The binder covers a patch of helices and loops on a SpoIIAA-like protein from Pontibacter. This surface combines two neighbouring phenylalanines and other nonpolar side chains with a histidine, several charged residues and exposed loop backbone.

Target sequence: MMLTSTPSENLQQVYLLSNDFVEIIHDALHATLLVRWLRPVQSHEYRLGIEETGRVLLKLGLEKLLVNNQRMGVLTMDDQGWLAAISIRMISQSNLKQLAIISSTDFFQQHTNEKLDSRVKEQTPFFDTQYFLMEREGMEWLKGC

Starting design, a helical minibinder of 93 residues: SHSRAEARAALEEAGRLLQELLDHARRIGEDWLADDAQVGLAEVRKALRDPSAAAVRQIARNIRRLIRKQFPPSDPVIRRVLPRVRRLVRAFN

The predicted pose of the binder on its target:
Amino acid sequence: MMLTSTPSENLQQVYLLSNDFVEIIHDALHATLLVRWLRPVQSHEYRLGIEETGRVLLKLGLEKLLVNNQRMGVLTMDDQGWLAAISIRMISQSNLKQLAIISSTDFFQQHTNEKLDSRVKEQTPFFDTQYFLMEREGMEWLKGC
Amino acid sequence: SHSRAEARAALEEAGRLLQELLDHARRIGEDWLADDAQVGLAEVRKALRDPSAAAVRQIARNIRRLIRKQFPPSDPVIRRVLPRVRRLVRAFN
């Protein structure tokens, strides 16, 4: 992108982190934090993005989160355990009410997401999680009716 | 193109591969891996009701992705299972 002529349709979206493996975007118009994994990630990349997501969620007090896992691949067993622990800590301190997870068609990934969500809700059950195949569907659900 | 019988045989092989992964997971005490292997076995059982090349492709590719992420290349299970998964992926590509 060469100039400030970046697409004007997203004037209320601020890229808080943007590199070759993750985008973290604050959609101020819809009070939503968006996290997009752009490719399969290594453990340190995953943990960096999750830690930054948690930090921003807490700092901005946001109630809505969308996580696009379509391209992320499958987490290691160690990363799954780590994710469960950090999610319980961060979400219990947050204002999160709705979580939209955009899944791939990989049934191992789908199962992992469901299992982790259930584990987190044993400790902090006050948010709703829904699963979608497409980001547009998740955003529509987060907007409500 | 692949026959229903060829797809069934491939799904049965995928089931044996997942059983080896499950047995390994139980030996090393990795409950999450054991749970993944059981999910995979359930998907194989579902696919065996109406075997197809598409089901073989989906299952074989998912197994390969799981193995590559969960195990170092030197793991004895990888040496046994990965070549067999790769054969399924290639055969049904």

Every structure and outcome here reflects a computational model's picture of the interface, and none comes from a laboratory measurement. Each mutation is made in the binder, and each mutant is compared with the running best, initially the starting design.

## Mutant 1

Ile63, in binder helix 3, only grazes target Phe108. True or false: p.Ile63Val would boost predicted affinity.

Prediction: True, it goes up, and the mutation is kept. Val63 rests against target Phe108, as does binder Val39, while binder Asn62 gains a hydrogen bond to the backbone of target Phe107. The smaller side chain may let the helices settle more closely around the phenylalanines.

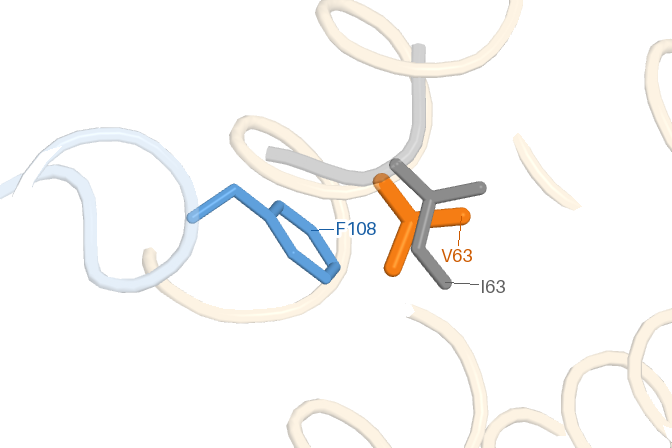
The p.Ile63Val site with target Phe108, showing the old side chain in gray, the new one in orange and the target in blue. Dashes in these pictures mark polar contacts in a single prediction; the text counts only contacts that most of the models share.

## Mutant 2

Asp35, in binder helix 2, touches and hydrogen-bonds to target His111 and forms a salt bridge with Lys115. What does p.Asp35Asn do to computed affinity?

Prediction: It lowers it sharply, and Asp35 stays. The model finds no reliable placement for this mutant. Asparagine is similar in size but neutral, which suggests that the negative charge facing target Lys115 matters.

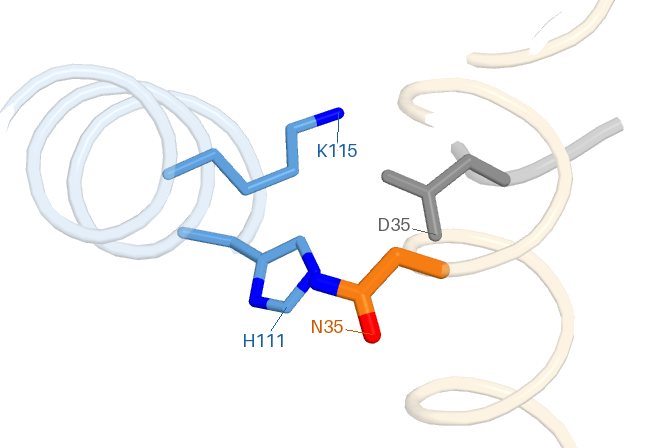
The p.Asp35Asn site with target His111 and Lys115.

## Mutant 3

Lys69, in binder helix 3, hydrogen-bonds to the backbone of target Val41 and lies against Val74 and Thr76. What would you expect p.Lys69Leu to do to binding strength, if anything?

Prediction: Probably weaken it, so Lys69 remains. Leucine touches only target Val74, and binder Val39 loses contact with target Phe108. The likely cost is lysine's reach and its ability to donate a hydrogen bond.

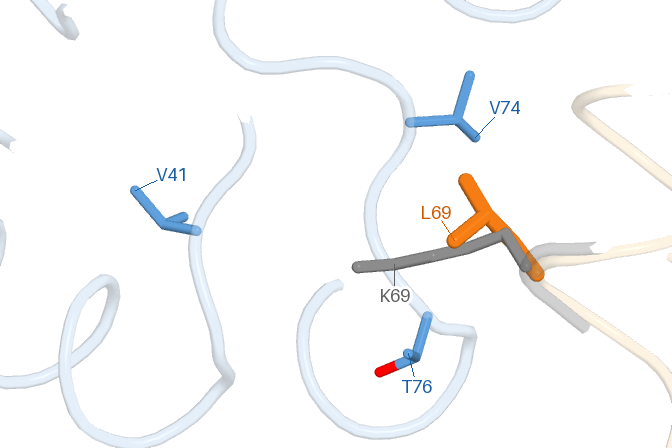
The p.Lys69Leu site with target Val41, Val74 and Thr76.

## Mutant 4

Ala25, in binder helix 1, makes no lasting contact with the target. Does p.Ala25Thr bring about stronger predicted binding than that of the running best?

Prediction: Yes, modelled binding strengthens, and the mutation is carried forward. Thr25 also stays off the target, but binder Trp32 now meets target Lys115 and Leu116, and binder Leu33 meets target Met77. The effect seems indirect, perhaps a shift in the start of helix 2.

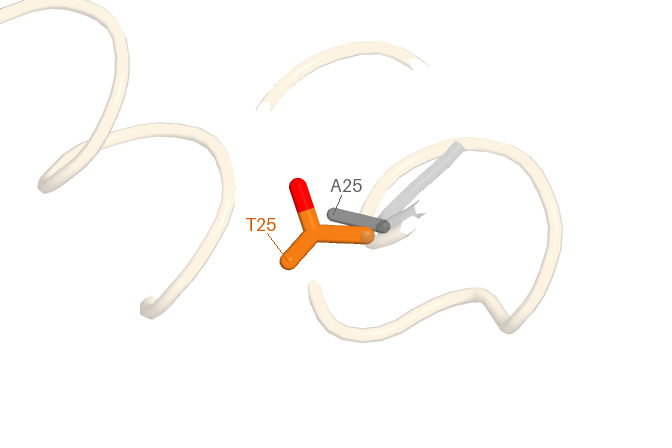
The p.Ala25Thr site, with no target residue near enough to draw.

## Mutant 5

Asn62, in binder helix 3, nestles against target Asp106, Phe107 and Phe108 and hydrogen-bonds to the Phe107 backbone. Does p.Asn62Trp disrupt the modelled association?

Prediction: Yes, severely, and Asn62 is retained. The mutant has no dependable docked position. Tryptophan is probably too bulky for this close-fitting spot and unable to reproduce the backbone hydrogen bond.

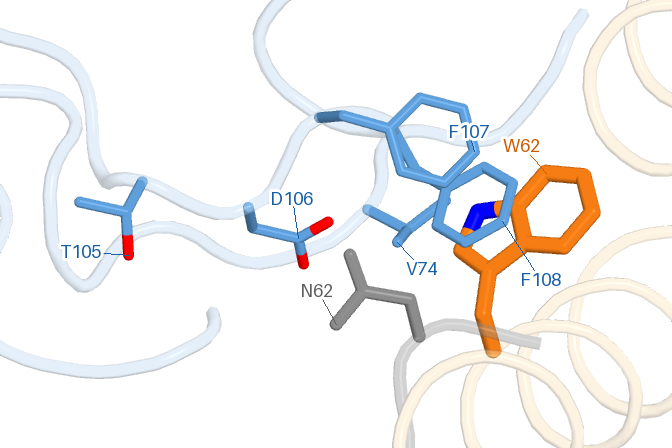
The p.Asn62Trp site with target Val74, Thr105, Asp106, Phe107 and Phe108.

## Mutant 6

Asp36, in binder helix 2, lies against target Phe108. In the computational model, does p.Asp36Phe tighten or loosen the complex?

Prediction: It loosens it, and the mutation is dropped. The new ring touches target Phe108 and His111, but binder Trp32 loses target Lys115 and Leu116, and binder Leu33 loses target Met77. The added bulk may push the start of helix 2 away.

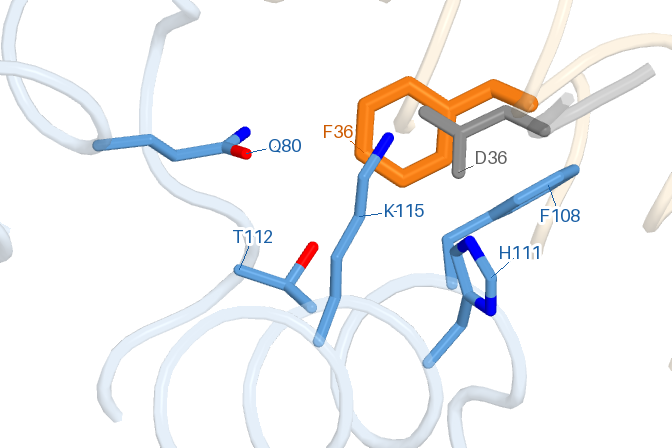
The p.Asp36Phe site with target Gln80, Phe108, His111, Thr112 and Lys115.

## Mutant 7

Leu66, in binder helix 3, also contacts target Phe108. True or false: p.Leu66Tyr would boost predicted affinity.

Prediction: True, by a large margin, and this mutant becomes the running best. Tyr66 still meets target Phe108. Binder Trp32 gains hydrogen bonds to target Gln80 and, through its own backbone, Lys115, although binder Gln58 stops touching target Phe107. An aromatic partner for Phe108 may seat the whole binder more favorably.

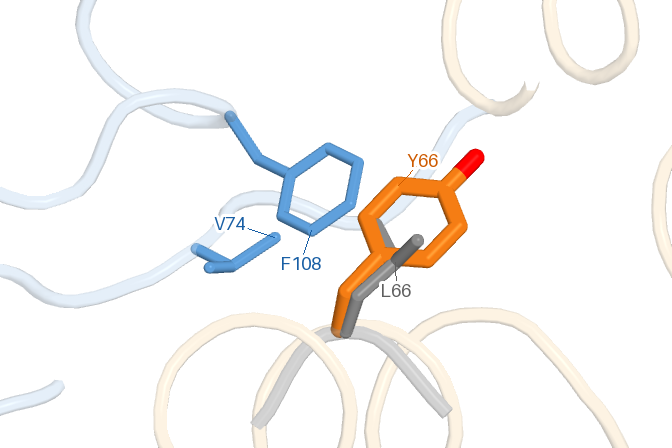
The p.Leu66Tyr site with target Val74 and Phe108.

## Mutant 8

Glu43, in binder helix 2, leans on target Phe107. What does p.Glu43Arg do to computed affinity?

Prediction: It leaves it about unchanged, and Glu43 stays. Arginine touches the same ring, suggesting that the contact uses the carbon stretch of either side chain and depends little on charge.

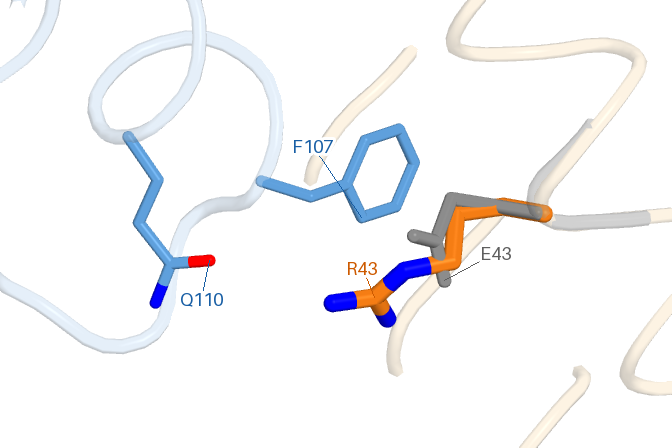
The p.Glu43Arg site with target Phe107 and Gln110.

## Mutant 9

Gln70, in binder helix 3, hydrogen-bonds to the backbone of target Leu75 and Met77 and touches Thr76. How would you expect p.Gln70Met to affect binding strength, if at all?

Prediction: Probably very little, so Gln70 remains. Methionine gives up the hydrogen bonds and lies against target Thr76 and Met77. Nonpolar contact may roughly repay the loss.

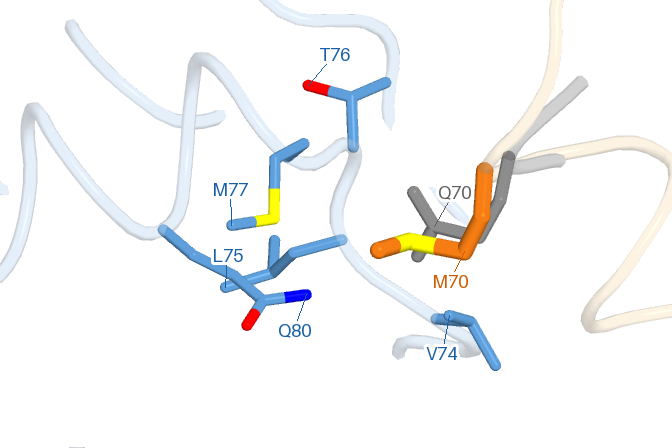
The p.Gln70Met site with target Val74, Leu75, Thr76, Met77 and Gln80.

## Mutant 10

Glu6, in binder helix 1, has no consistent partner on the target. Does p.Glu6Asp give stronger predicted binding than the running best?

Prediction: No, modelled binding roughly matches it, and the mutation is not adopted. Asp6 likewise stays out of the interface, where shortening a side chain without changing its charge plausibly matters little.

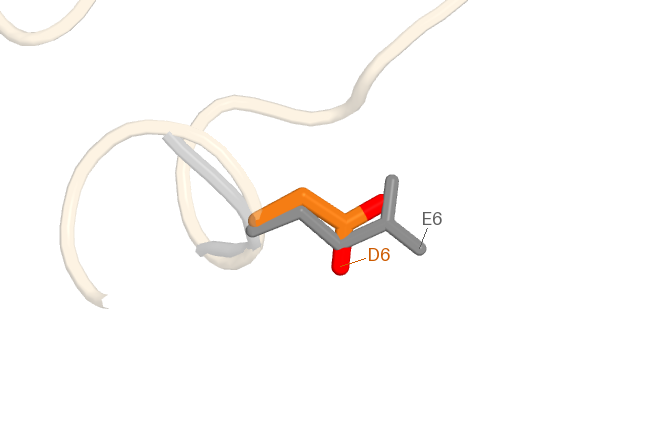
The p.Glu6Asp site, with no target residue near enough to draw.

## Mutant 11

In the running best, Asp36 of binder helix 2 touches target Phe108 and now also forms a salt bridge with Lys115. Does p.Asp36Leu disrupt the modelled association?

Prediction: Yes, greatly, and Asp36 is retained. Leucine keeps the Phe108 contact but cannot form the salt bridge. Binder Trp32 gains packing against target Gln80 but loses Leu116 and its backbone hydrogen bond to Lys115, while binder Leu33 loses target Met77. As with phenylalanine, a larger nonpolar residue seems to unsettle this end of helix 2.

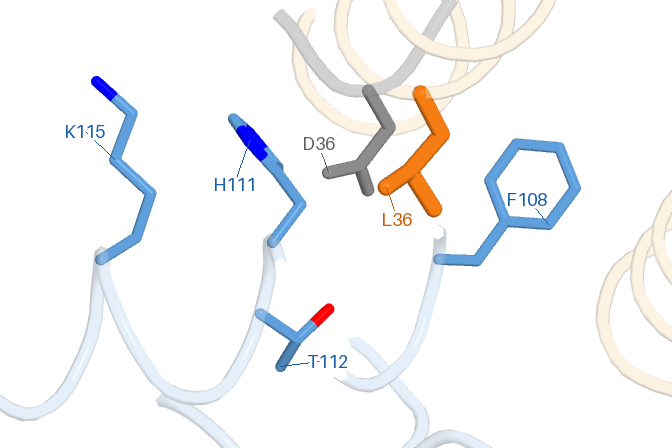
The p.Asp36Leu site with target Phe108, His111, Thr112 and Lys115.

## Mutant 12

Tyr66, in binder helix 3, sits against target Phe108. In the computational model, does p.Tyr66Met tighten or loosen the complex?

Prediction: It loosens it substantially, so Tyr66 stays. Met66 still touches target Phe108, and binder Val39 and Gln58 regain target Phe108 and Phe107, respectively. However, target Lys115 loses both its hydrogen bond to the binder's Trp32 backbone and its salt bridge with binder Asp36. Tyrosine's ring appears to support an arrangement that neither methionine nor leucine does.

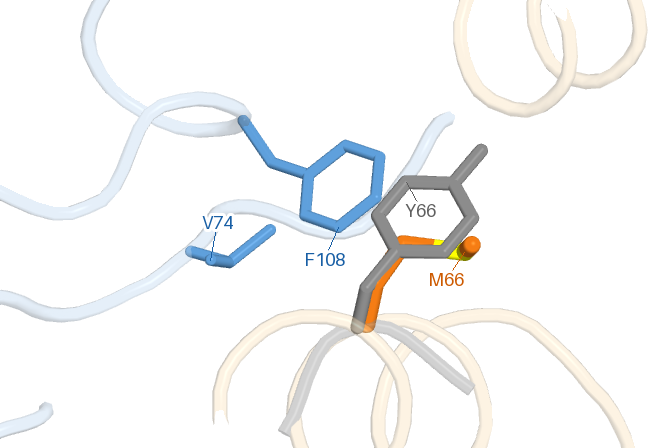
The p.Tyr66Met site with target Val74 and Phe108.

## Mutant 13

Trp32, in binder helix 2, touches target Met77, Lys115, Leu116 and Arg119, with hydrogen bonds to Gln80 and, from its backbone, Lys115. True or false: p.Trp32Tyr would boost predicted affinity.

Prediction: False, it goes down, and Trp32 remains. Tyrosine keeps only the contact with target Met77, which binder Glu30 no longer touches. A single ring is probably too small to span this patch.

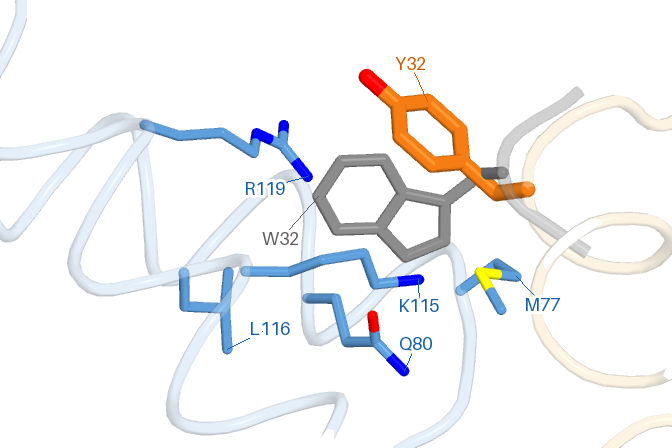
The p.Trp32Tyr site with target Met77, Gln80, Lys115, Leu116 and Arg119.

## Mutant 14

Ile59, in binder helix 3, rests on target Phe107. What does p.Ile59Leu do to computed affinity?

Prediction: It leaves it about level, and Ile59 stays. Leucine makes the same contact, so Phe107 appears to accept either branching pattern in a nonpolar side chain of this size.

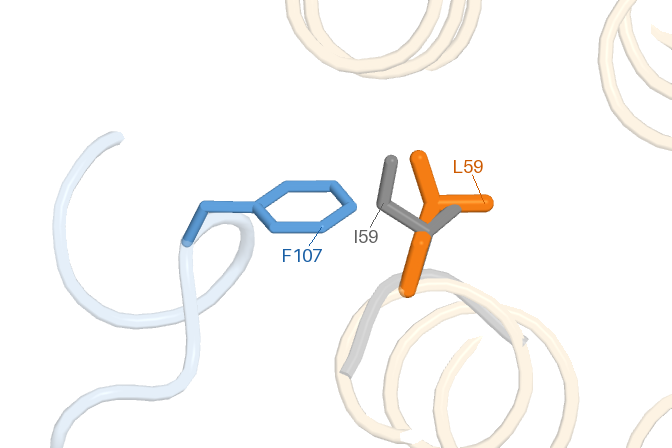
The p.Ile59Leu site with target Phe107.

## Mutant 15

Asp35, in binder helix 2, still touches and hydrogen-bonds to target His111 and pairs with the charge of Lys115. What would you expect p.Asp35Leu to do to binding strength, if anything?

Prediction: Probably weaken it a great deal, and the mutation is dropped. The model cannot place this mutant with any certainty. A likely reason is that leucine offers neither a charge nor a hydrogen-bonding group to these polar partners.

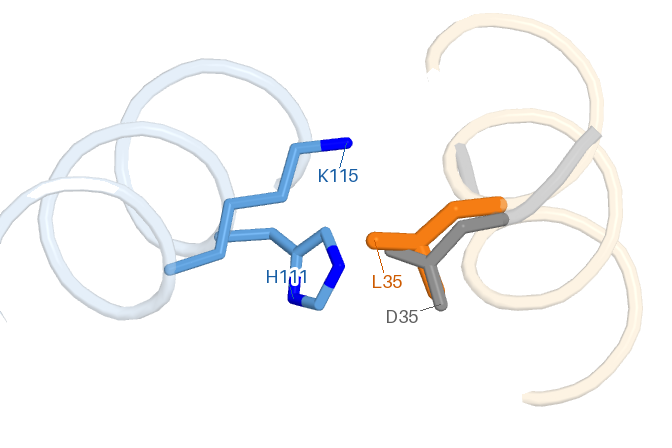
The p.Asp35Leu mutant laid onto the earlier design's pose, with target His111 and Lys115.

## Mutant 16

Binder Asp35 has the same partners, target His111 and Lys115, as when asparagine is first tried, but the binder now carries Thr25 and Tyr66. Does p.Asp35Asn bring about stronger predicted binding than that of this running best?

Prediction: No, modelled binding weakens, and Asp35 stays. Asn35 keeps the hydrogen bond to target His111 but lacks the packing against it and the salt bridge to Lys115, again pointing to charge. The drop is milder than before, perhaps because the surrounding interface now gives more support.

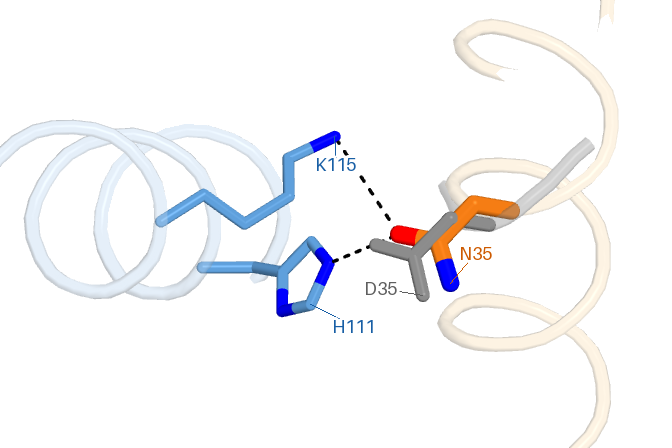
The p.Asp35Asn site with target His111 and Lys115.

## What does this target want from a binder?

The best design overall is mutant 7, which combines p.Ala25Thr, p.Ile63Val and p.Leu66Tyr. It ranks far above the starting design, and its interface is predicted with confidence.

Final sequence: SHSRAEARAALEEAGRLLQELLDHTRRIGEDWLADDAQVGLAEVRKALRDPSAAAVRQIARNVRRYIRKQFPPSDPVIRRVLPRVRRLVRAFN

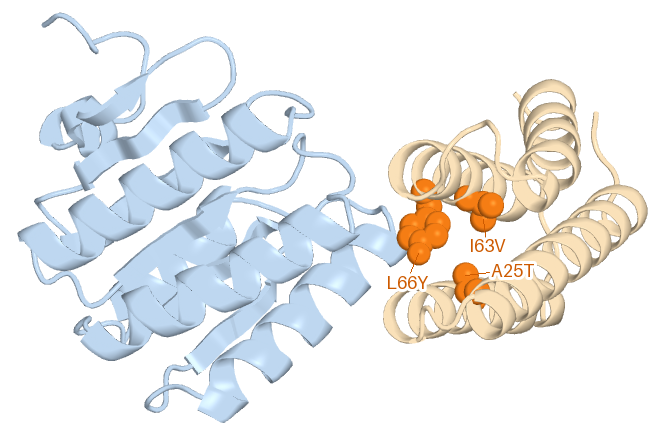
The whole final complex, with the target in pale blue, the binder in pale orange and the side chains changed by p.Ala25Thr, p.Ile63Val and p.Leu66Tyr as orange spheres.

Around target Phe107 and Phe108, the predictions favor a carefully sized set of binder side chains: a compact hydrogen-bonding asparagine at 62, valine over isoleucine at 63, and tyrosine over leucine or methionine at 66. Near target His111 and Lys115, they favor aspartates at binder positions 35 and 36, with a broad tryptophan at 32 reaching across to target Met77 and Gln80. Lysine at binder position 69 suits the loop around target Val74, and threonine at binder position 25 seems to help from outside the interface.

Binder positions 6, 43, 59 and 70 each tolerate the one alternative tried. The predictions argue against removing the charge at 35, placing large nonpolar residues at 36, crowding 62, shrinking the ring at 32, or exchanging the lysine at 69 for leucine.